A glutamate projects from a helix at the centre of this site, flanked by mostly nonpolar side chains. The target is a peptidase M1 alanyl aminopeptidase C-terminal domain-containing protein from Burkholderiales, and the binder is a 114-residue nanobody. All structures and binding outcomes here are computed, not measured.

Target sequence: MAVAIEHPAFKMNNPNRVRSVIHAFCLNNPASFHQADGSGYAFCAESVLALDPINPQVAARLARGLDRWRHFAQPYQGHMLSALKQVAACETLSADVKEVVSKALAS

Starting binder sequence: QVQLVESGGGLVQVGGSLRLSCVVSGSVTSILRVGWYRQAPGKRREMVADINVFAPDKYAGSVKGRFTISRDNAKKTSYLQMNNVKPEDTGVYYCRLARAPSYWGQGTQVTVSS

Here is the predicted structure of the unmutated complex.
Amino acid sequence: MAVAIEHPAFKMNNPNRVRSVIHAFCLNNPASFHQADGSGYAFCAESVLALDPINPQVAARLARGLDRWRHFAQPYQGHMLSALKQVAACETLSADVKEVVSKALAS
Amino acid sequence: QVQLVESGGGLVQVGGSLRLSCVVSGSVTSILRVGWYRQAPGKRREMVADINVFAPDKYAGSVKGRFTISRDNAKKTSYLQMNNVKPEDTGVYYCRLARAPSYWGQGTQVTVSS
Repeated sequence: MAVAIEHPAFKMNNPNRVRSVIHAFCLNNPASFHQADGSGYAFCAESVLALDPINPQVAARLARGLDRWRHFAQPYQGHMLSALKQVAACETLSADVKEVVSKALAS
Repeated sequence: QVQLVESGGGLVQVGGSLRLSCVVSGSVTSILRVGWYRQAPGKRREMVADINVFAPDKYAGSVKGRFTISRDNAKKTSYLQMNNVKPEDTGVYYCRLARAPSYWGQGTQVTVSS
């Protein structure tokens, strides 16, 4: 969590670098993403919501990082569910992200 | 819950500078999208500047080149640097955290005097 926030891309205001760092953290860095306090999942949800109006397809791919929440033990499962619900609560959610999140919540 | 508190408003001379701050508190892990809005007497609230980390910063045409929006994610704070202020910049300035639903601060008054 703290590593992704402090990454130089956030300081350089470079959207493509920011997207790559967030994507790598949420999808390719399980040790840092799966934190017991749920901070990684909350960060993923916030990133999906910020990215969705810019690039819905990439935002949806990022949201898939929360798909397998039922396969995790507590407290991870509960935090992943909360993150999915945070995204689902957005009234202006793109069809791409809505589909991913709705399927994850239904499964 | 999430709370936003603006500060740094006040009286400033035409051509002067002022820096506004917006501190975000509560259950927020990072500031990925934050904006500044203003409302002059008798007018509607209008966007002044907006950060989305996935896009270039946006500015209202009337403030381009004079105002700069920024954020310090470690402090969960957004700043609006107002340079070369004009009388038409007078109004109440609000920060907005664009979420579902959006969160707003209570506003800080900026008054530009000649």

Numbering is sequential along each chain and follows no antibody scheme. Initially, the binder's CDR1 loop meets that glutamate, Glu46, and its neighbour Phe43. CDR2 lies against target Val18, Ala50 and Ile54, while CDR3 reaches Glu46, Ala89 and Cys90. Each step changes the binder and is compared with the baseline, the best design so far.

Step 1 makes V53Y and A55L in CDR2, where Val53 rests on target Val18 and Ala55 on target Ile54. The computed result is a large loss for binding. No reliable pose emerges. Both replacements are bulkier and may crowd the contact, though their effects cannot be separated.

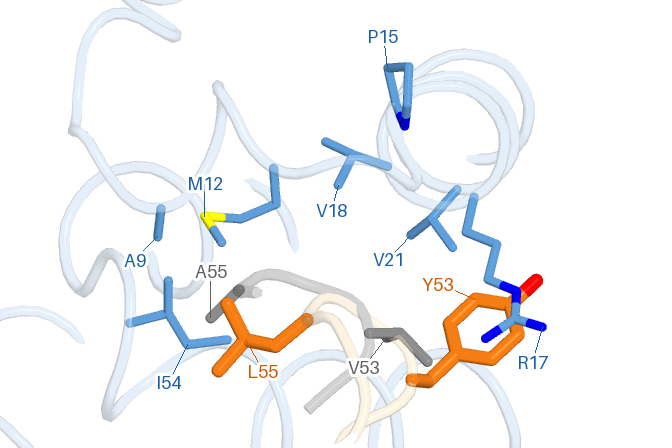
V53Y and A55L near target Val18 and Ile54, with old side chains gray, new ones orange and target residues blue. In every panel, a dashed line is a polar contact in that particular model; the text counts only contacts that most of the models share.

Step 2 combines V28D and T29L in CDR1 with A55E. Val28 grazes target Glu46, Thr29 hydrogen-bonds to it and touches Met1, and Ala55 meets Ile54. With these changes, the predicted interaction is severely undermined. The model cannot place the binder confidently. One acid beside Glu46 and another against nonpolar Ile54 are plausible liabilities.

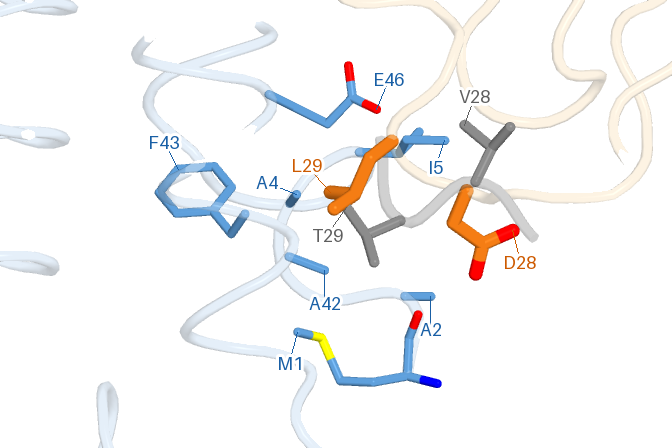
T29L and V28D near target Met1, Phe43 and Glu46.

Step 3 introduces F54W and D57E in CDR2. Binder Phe54 nestles among target Val18, Arg19, Ile22, Ser47, Ala50, Leu51 and Ile54, while Asp57 has no persistent partner. In this variant, predicted recognition of the target is poorer. The pose is uncertain, and the larger indole may not fit this mostly hydrophobic pocket.

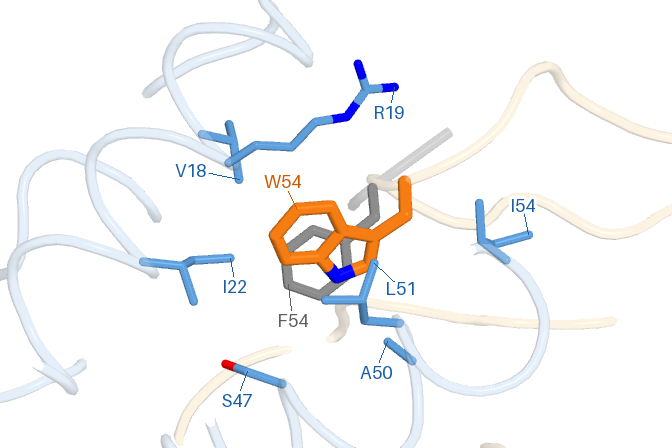
F54W among target Val18, Ile22, Leu51 and Ile54.

Step 4 pairs S30A in CDR1 with R99L in CDR3. Ser30 touches target Ile5 and Phe43 and bonds to Glu46 through its backbone, and Arg99 forms a salt bridge with Glu46. In terms of predicted binding, the pair is a large improvement and becomes the baseline. Ala30 keeps Phe43 and the backbone bond, Leu99 lies against Glu46, and Thr29 gains packing with Ala42, Phe43 and Glu46. The salt bridge is dispensable here. Closer seating of CDR1 may explain the gain, which neither change can claim alone.

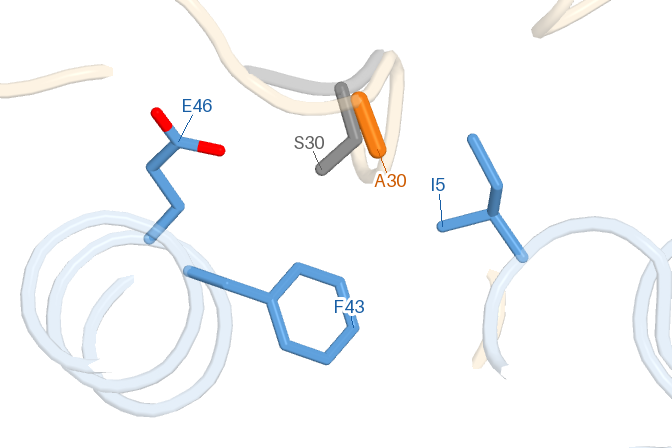
S30A beside target Ile5, Phe43 and Glu46.

Step 5 tests L32I in CDR1 with A55V. In this baseline, Leu32 contacts target Phe10, Phe43, Glu46 and Ser47, and Ala55 contacts Ile54. Given these changes, the model expects diminished binding. Val55 retains Ile54, but Ile32 loses Phe10, which binder Val53 and Arg71 now touch. Thr29 trades its recently gained packing for Ser39, suggesting that the β-branched replacements shift CDR1.

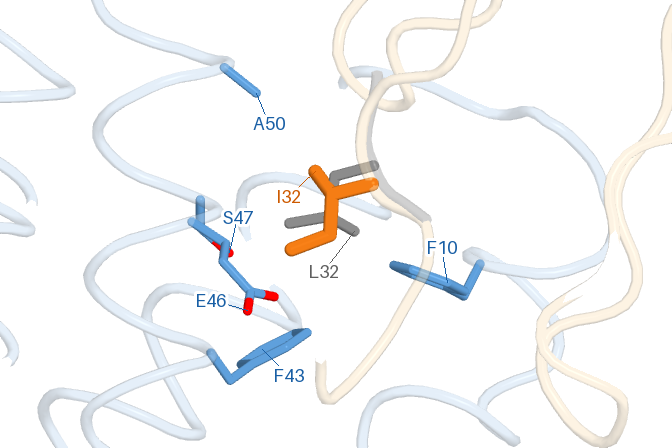
L32I beside target Phe10, Phe43, Glu46 and Ser47.

Step 6 makes T29W, V53T and L99Q. Thr29 lies against target Ala42 and Phe43 and bonds to Glu46, Val53 touches Val18, and Leu99 touches Glu46. The set amounts to a large predicted loss for binding. Trp29 spreads over Ile5, Phe25, Gly40 and Phe43 and bonds to Ser39, and Thr53 keeps Val18. However, binder positions 29, 30 and 99 all release Glu46, which the new contacts apparently cannot offset.

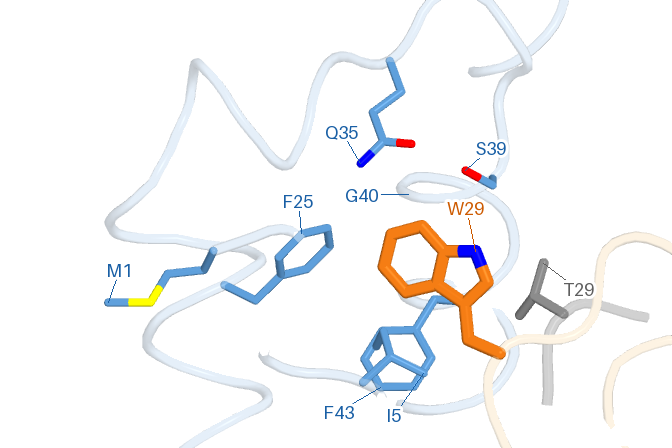
T29W near target Ile5, Phe25, Ser39 and Phe43.

Step 7 applies T29R and I31L in CDR1. Thr29 engages target Ala42, Phe43 and Glu46, whereas Ile31 has no stable contact. These changes undermine the modelled interaction. Arg29 reaches only Met1 and Ser39, forming no salt bridge with Glu46, and Leu31 stays out of the interface. The lost hydrogen bonds and packing at position 29 are the likely cause.

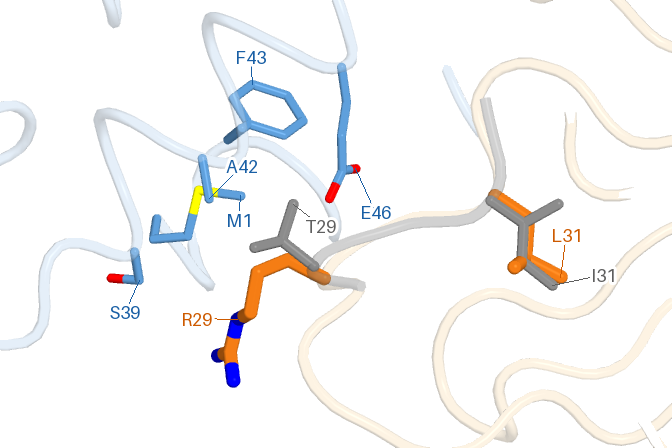
T29R and I31L, with target Met1, Ser39 and Glu46.

Step 8 combines A30S, L32G and A55V. Ala30 and Leu32 both engage target Phe43 and Glu46, Leu32 also meets Phe10 and Ser47, and Ala55 meets Ile54. Predicted recognition is far poorer in this variant. No dependable pose is found. Glycine removes a central hydrophobic side chain and may loosen the loop, although the other changes also appeared in less favored designs.

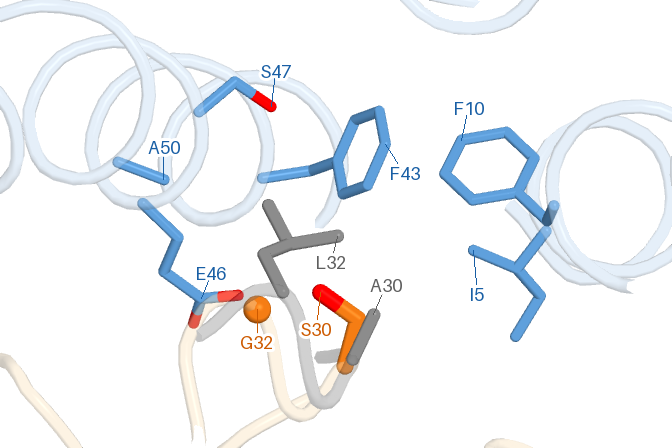
L32G and A30S overlaid on the earlier pose, near target Phe10, Phe43 and Glu46.

Step 9 introduces V53S and A55P, at the residues facing target Val18 and Ile54. For computed binding, this is a large setback from the baseline. The binder's placement is unresolved. Serine offers less nonpolar surface, and proline may distort the turn carrying binder Phe54.

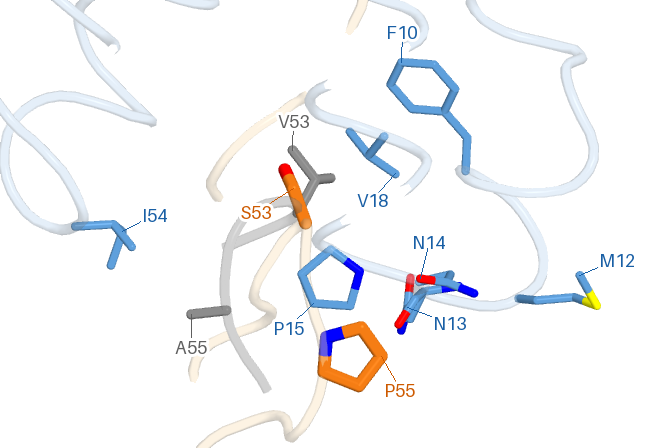
V53S and A55P overlaid on the earlier pose, near target Pro15, Val18 and Ile54.

Step 10 makes T29Q and D57I. Thr29 packs against target Ala42, Phe43 and Glu46, bonding to the last through both backbone and side chain, and Asp57 brushes Asn13. Given this pair, the model expects improved binding, and both changes are carried forward. Gln29 gives up the side-chain bond but keeps the backbone bond and the packing, adding Met1 and Ser39. Ile57 still only brushes Asn13, and binder Ala100 gains target Leu49. Glutamine's longer reach is the more visible explanation, but it is not isolated.

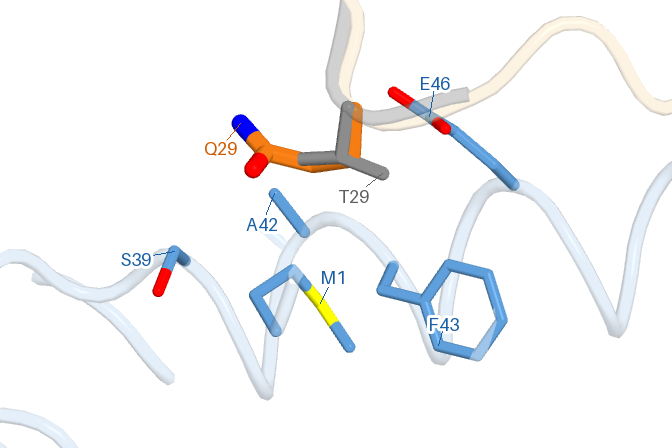
T29Q with target Met1, Ser39, Ala42, Phe43 and Glu46.

Step 11 tests N52L in CDR2 with L99V. Asn52 bonds to the backbone of target Ala50 and touches Ile54, while Leu99 touches Glu46. The prediction is a large loss for binding. Leu52 contacts Ala50 and Ile54 but cannot form the bond, and the shorter Val99 leaves Glu46. Binder Phe54 loses target Ser47 and Ile54, and Ala55 also loses Ile54, suggesting that the asparagine helps to position CDR2.

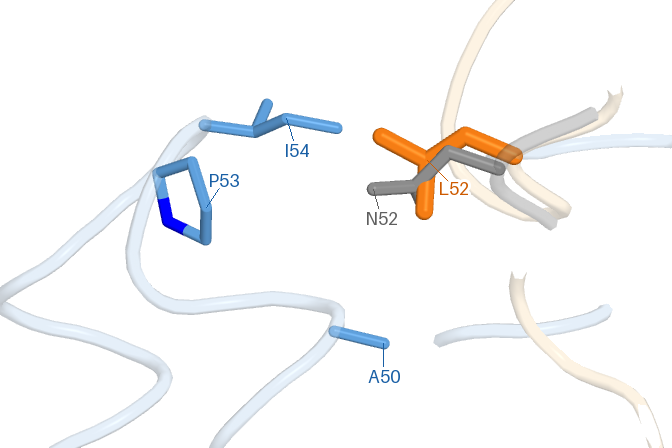
N52L beside target Ala50, Pro53 and Ile54.

Step 12 pairs I31L with A100S. Ile31 lacks a steady partner, and Ala100 in CDR3 rests on target Leu49, Ala89 and Cys90. These changes leave the predicted interaction essentially undisturbed, so the baseline stays. Leu31 remains unengaged, while Ser100 bonds to the backbone of Ala89 and Cys90. At this helix end, such bonds may merely replace bonds to water.

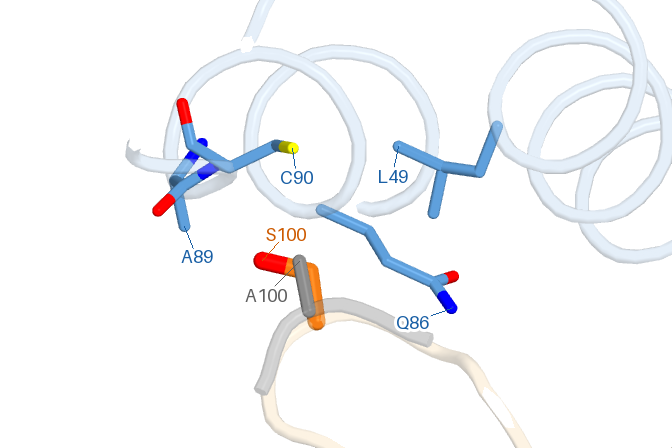
A100S near target Leu49, Ala89 and Cys90.

Step 13 combines A100S with S102A in CDR3. Ala100 has the same target partners, and Ser102 has no lasting contact. In this variant, modelled recognition is intact but no better. Ser100 bonds to the backbone of Gln86 as well as Ala89 and Cys90, and Ala102 stays clear. Again, extra hydrogen bonds bring no evident benefit.

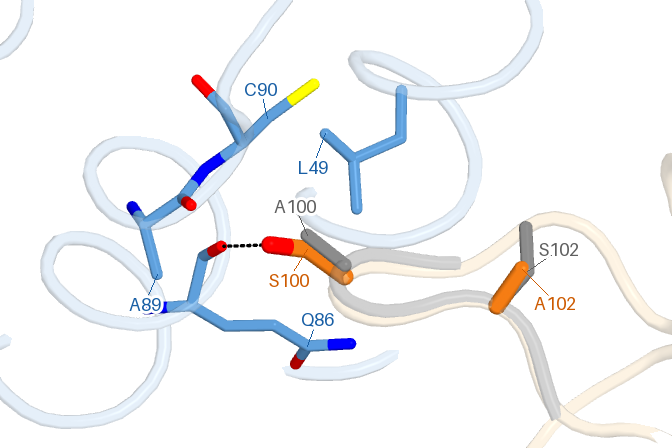
A100S and S102A, with target Gln86, Ala89 and Cys90.

Step 14 introduces N52M and F54Y. Asn52 bonds to target Ala50, and Phe54 fills the pocket lined by Val18, Ile22 and Leu51. In terms of predicted binding, the pair falls far behind the baseline. No trustworthy pose results. Methionine cannot reproduce the asparagine's bond, and tyrosine may bury a hydroxyl among nonpolar groups, so either could be responsible.

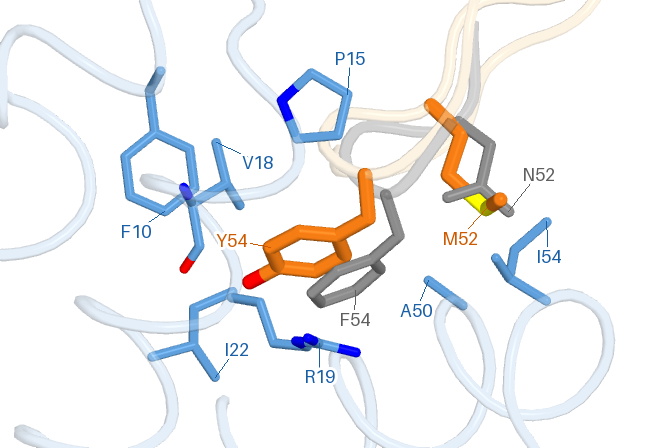
F54Y and N52M overlaid on the earlier pose, near target Val18, Ile22, Ala50 and Ile54.

Step 15 makes I31L, V34I and A100S. Of the old residues, only Ala100 steadily touches the target, at Leu49, Ala89 and Cys90. Given these changes, the model expects essentially unaltered binding, and none is kept. Ser100 again bonds to Ala89 and Cys90 but loses Leu49. The conservative CDR1 replacements make no contact, which probably explains their tolerance.

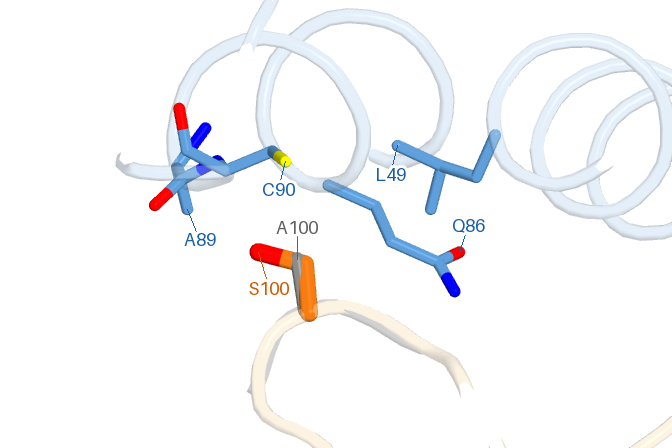
A100S beside target Leu49, Gln86, Ala89 and Cys90.

Step 16 applies V53S and A55G, where valine meets target Val18 and alanine meets Ile54. The calculation indicates a loss for binding. Ser53 only skims Pro15 and Val18, and Gly55 skims Pro15. Although binder Leu32 picks up target Phe10, the smaller residues probably leave too little packing on either side of binder Phe54.

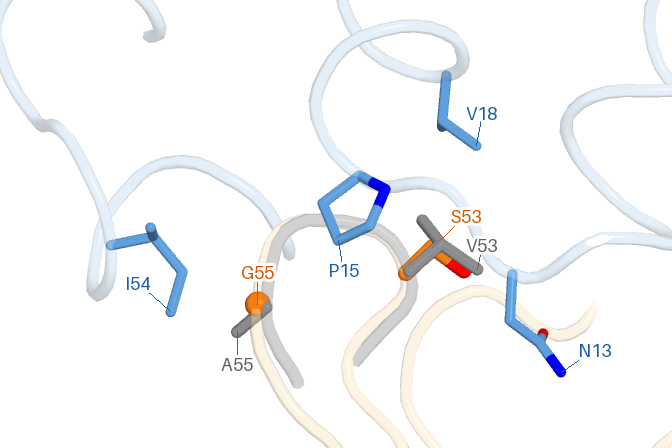
V53S and A55G near target Pro15, Val18 and Ile54.

Step 17 tests R33H in CDR1 with A100L. Arg33 grazes target Pro53, and Ala100 sits against Leu49, Ala89 and Cys90. With this pair, the predicted interaction is weakened. His33 only grazes Ala50, Leu100 loses Leu49, and binder Leu99 comes away from Glu46. The larger residue at position 100 may displace CDR3, though the histidine could also contribute.

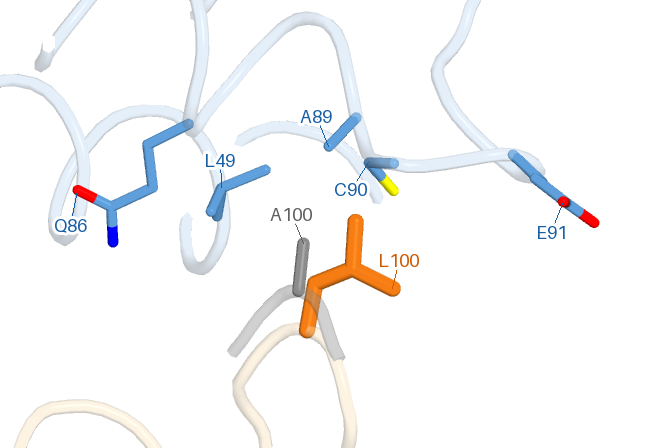
A100L near target Leu49, Ala89, Cys90 and Glu91.

Step 18 combines I31L, A100S and P101R. Ala100 touches target Leu49, Ala89 and Cys90, while Ile31 and the CDR3 residue Pro101 have no regular partner. Predicted recognition is better in this variant, which becomes the baseline. Ser100 packs against Ala89 and Cys90, and neither Leu31 nor Arg101 holds a contact. Binder Arg33, however, now bonds to the Leu49 backbone and touches Ala50. Because the other two changes were neutral together in step 12, P101R makes the difference in this background. Its effect seems indirect, perhaps through a reshaped CDR3.

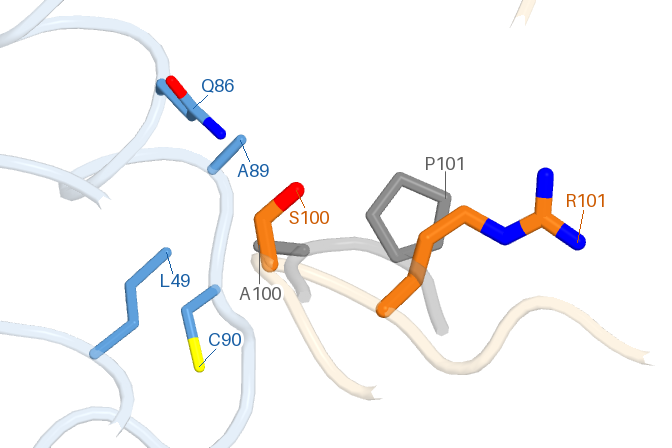
A100S and P101R, with target Leu49, Ala89 and Cys90.

Step 19 makes Q29G and N52L. Gln29 spans target Met1, Ser39, Ala42, Phe43 and Glu46, and Asn52 bonds to Ala50 and touches Ile54. In terms of predicted binding, this is a large retreat from the baseline. Gly29 keeps only the backbone bond to Glu46, and Leu52 packs without bonding. Binder Arg33 loses its new contacts, and Phe54 loses target Ser47, as in step 11. Both loops probably suffer.

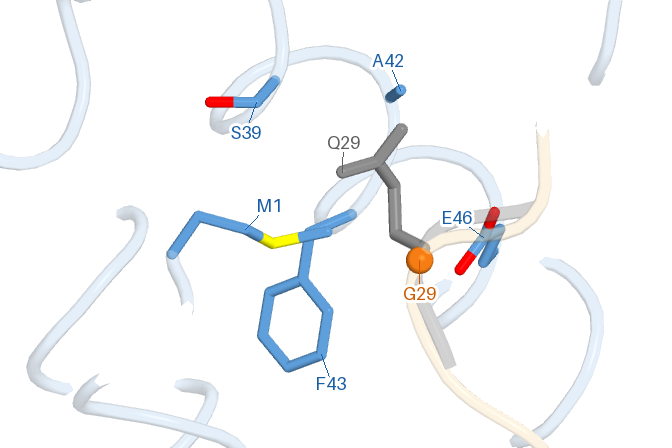
Q29G near target Met1, Ser39, Phe43 and Glu46.

The best design is that of step 18, carrying T29Q, S30A, I31L, D57I, R99L, A100S and P101R. It has a confidently modelled interface and is predicted to bind far better than the start.

Final binder sequence: QVQLVESGGGLVQVGGSLRLSCVVSGSVQALLRVGWYRQAPGKRREMVADINVFAPIKYAGSVKGRFTISRDNAKKTSYLQMNNVKPEDTGVYYCRLALSRSYWGQGTQVTVSS

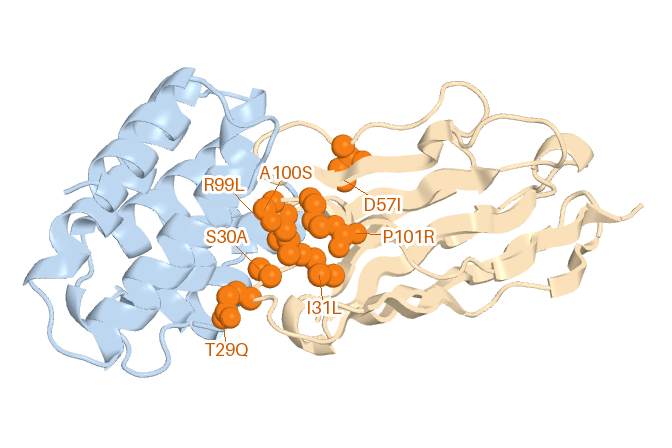
The final complex, with the target pale blue, the binder pale orange and changed side chains as orange spheres.

The predictions favor a binder that holds target Glu46 with backbone hydrogen bonds from positions 29 and 30 and surrounds it with close packing, without needing a salt bridge. The preferred combination is glutamine at 29, alanine at 30 and leucine at 32 and 99. Designs with tryptophan, arginine or glycine at 29, or glutamine or valine at 99, fare worse.

The target's hydrophobic pocket is best served by phenylalanine at binder position 54, flanked by valine at 53 and alanine at 55. Asn52 and Arg33 supply hydrogen bonds to the target backbone at Ala50 and Leu49. Position 100 suits a small residue, alanine or serine, and arginine is favored over proline at 101 despite making no steady contact.

Because changes come in groups, most individual preferences remain inferences. Overall, the predictions argue against enlarging the pocket phenylalanine, resizing its neighbours, replacing Asn52 with a nonpolar residue or pulling CDR1 away from Glu46.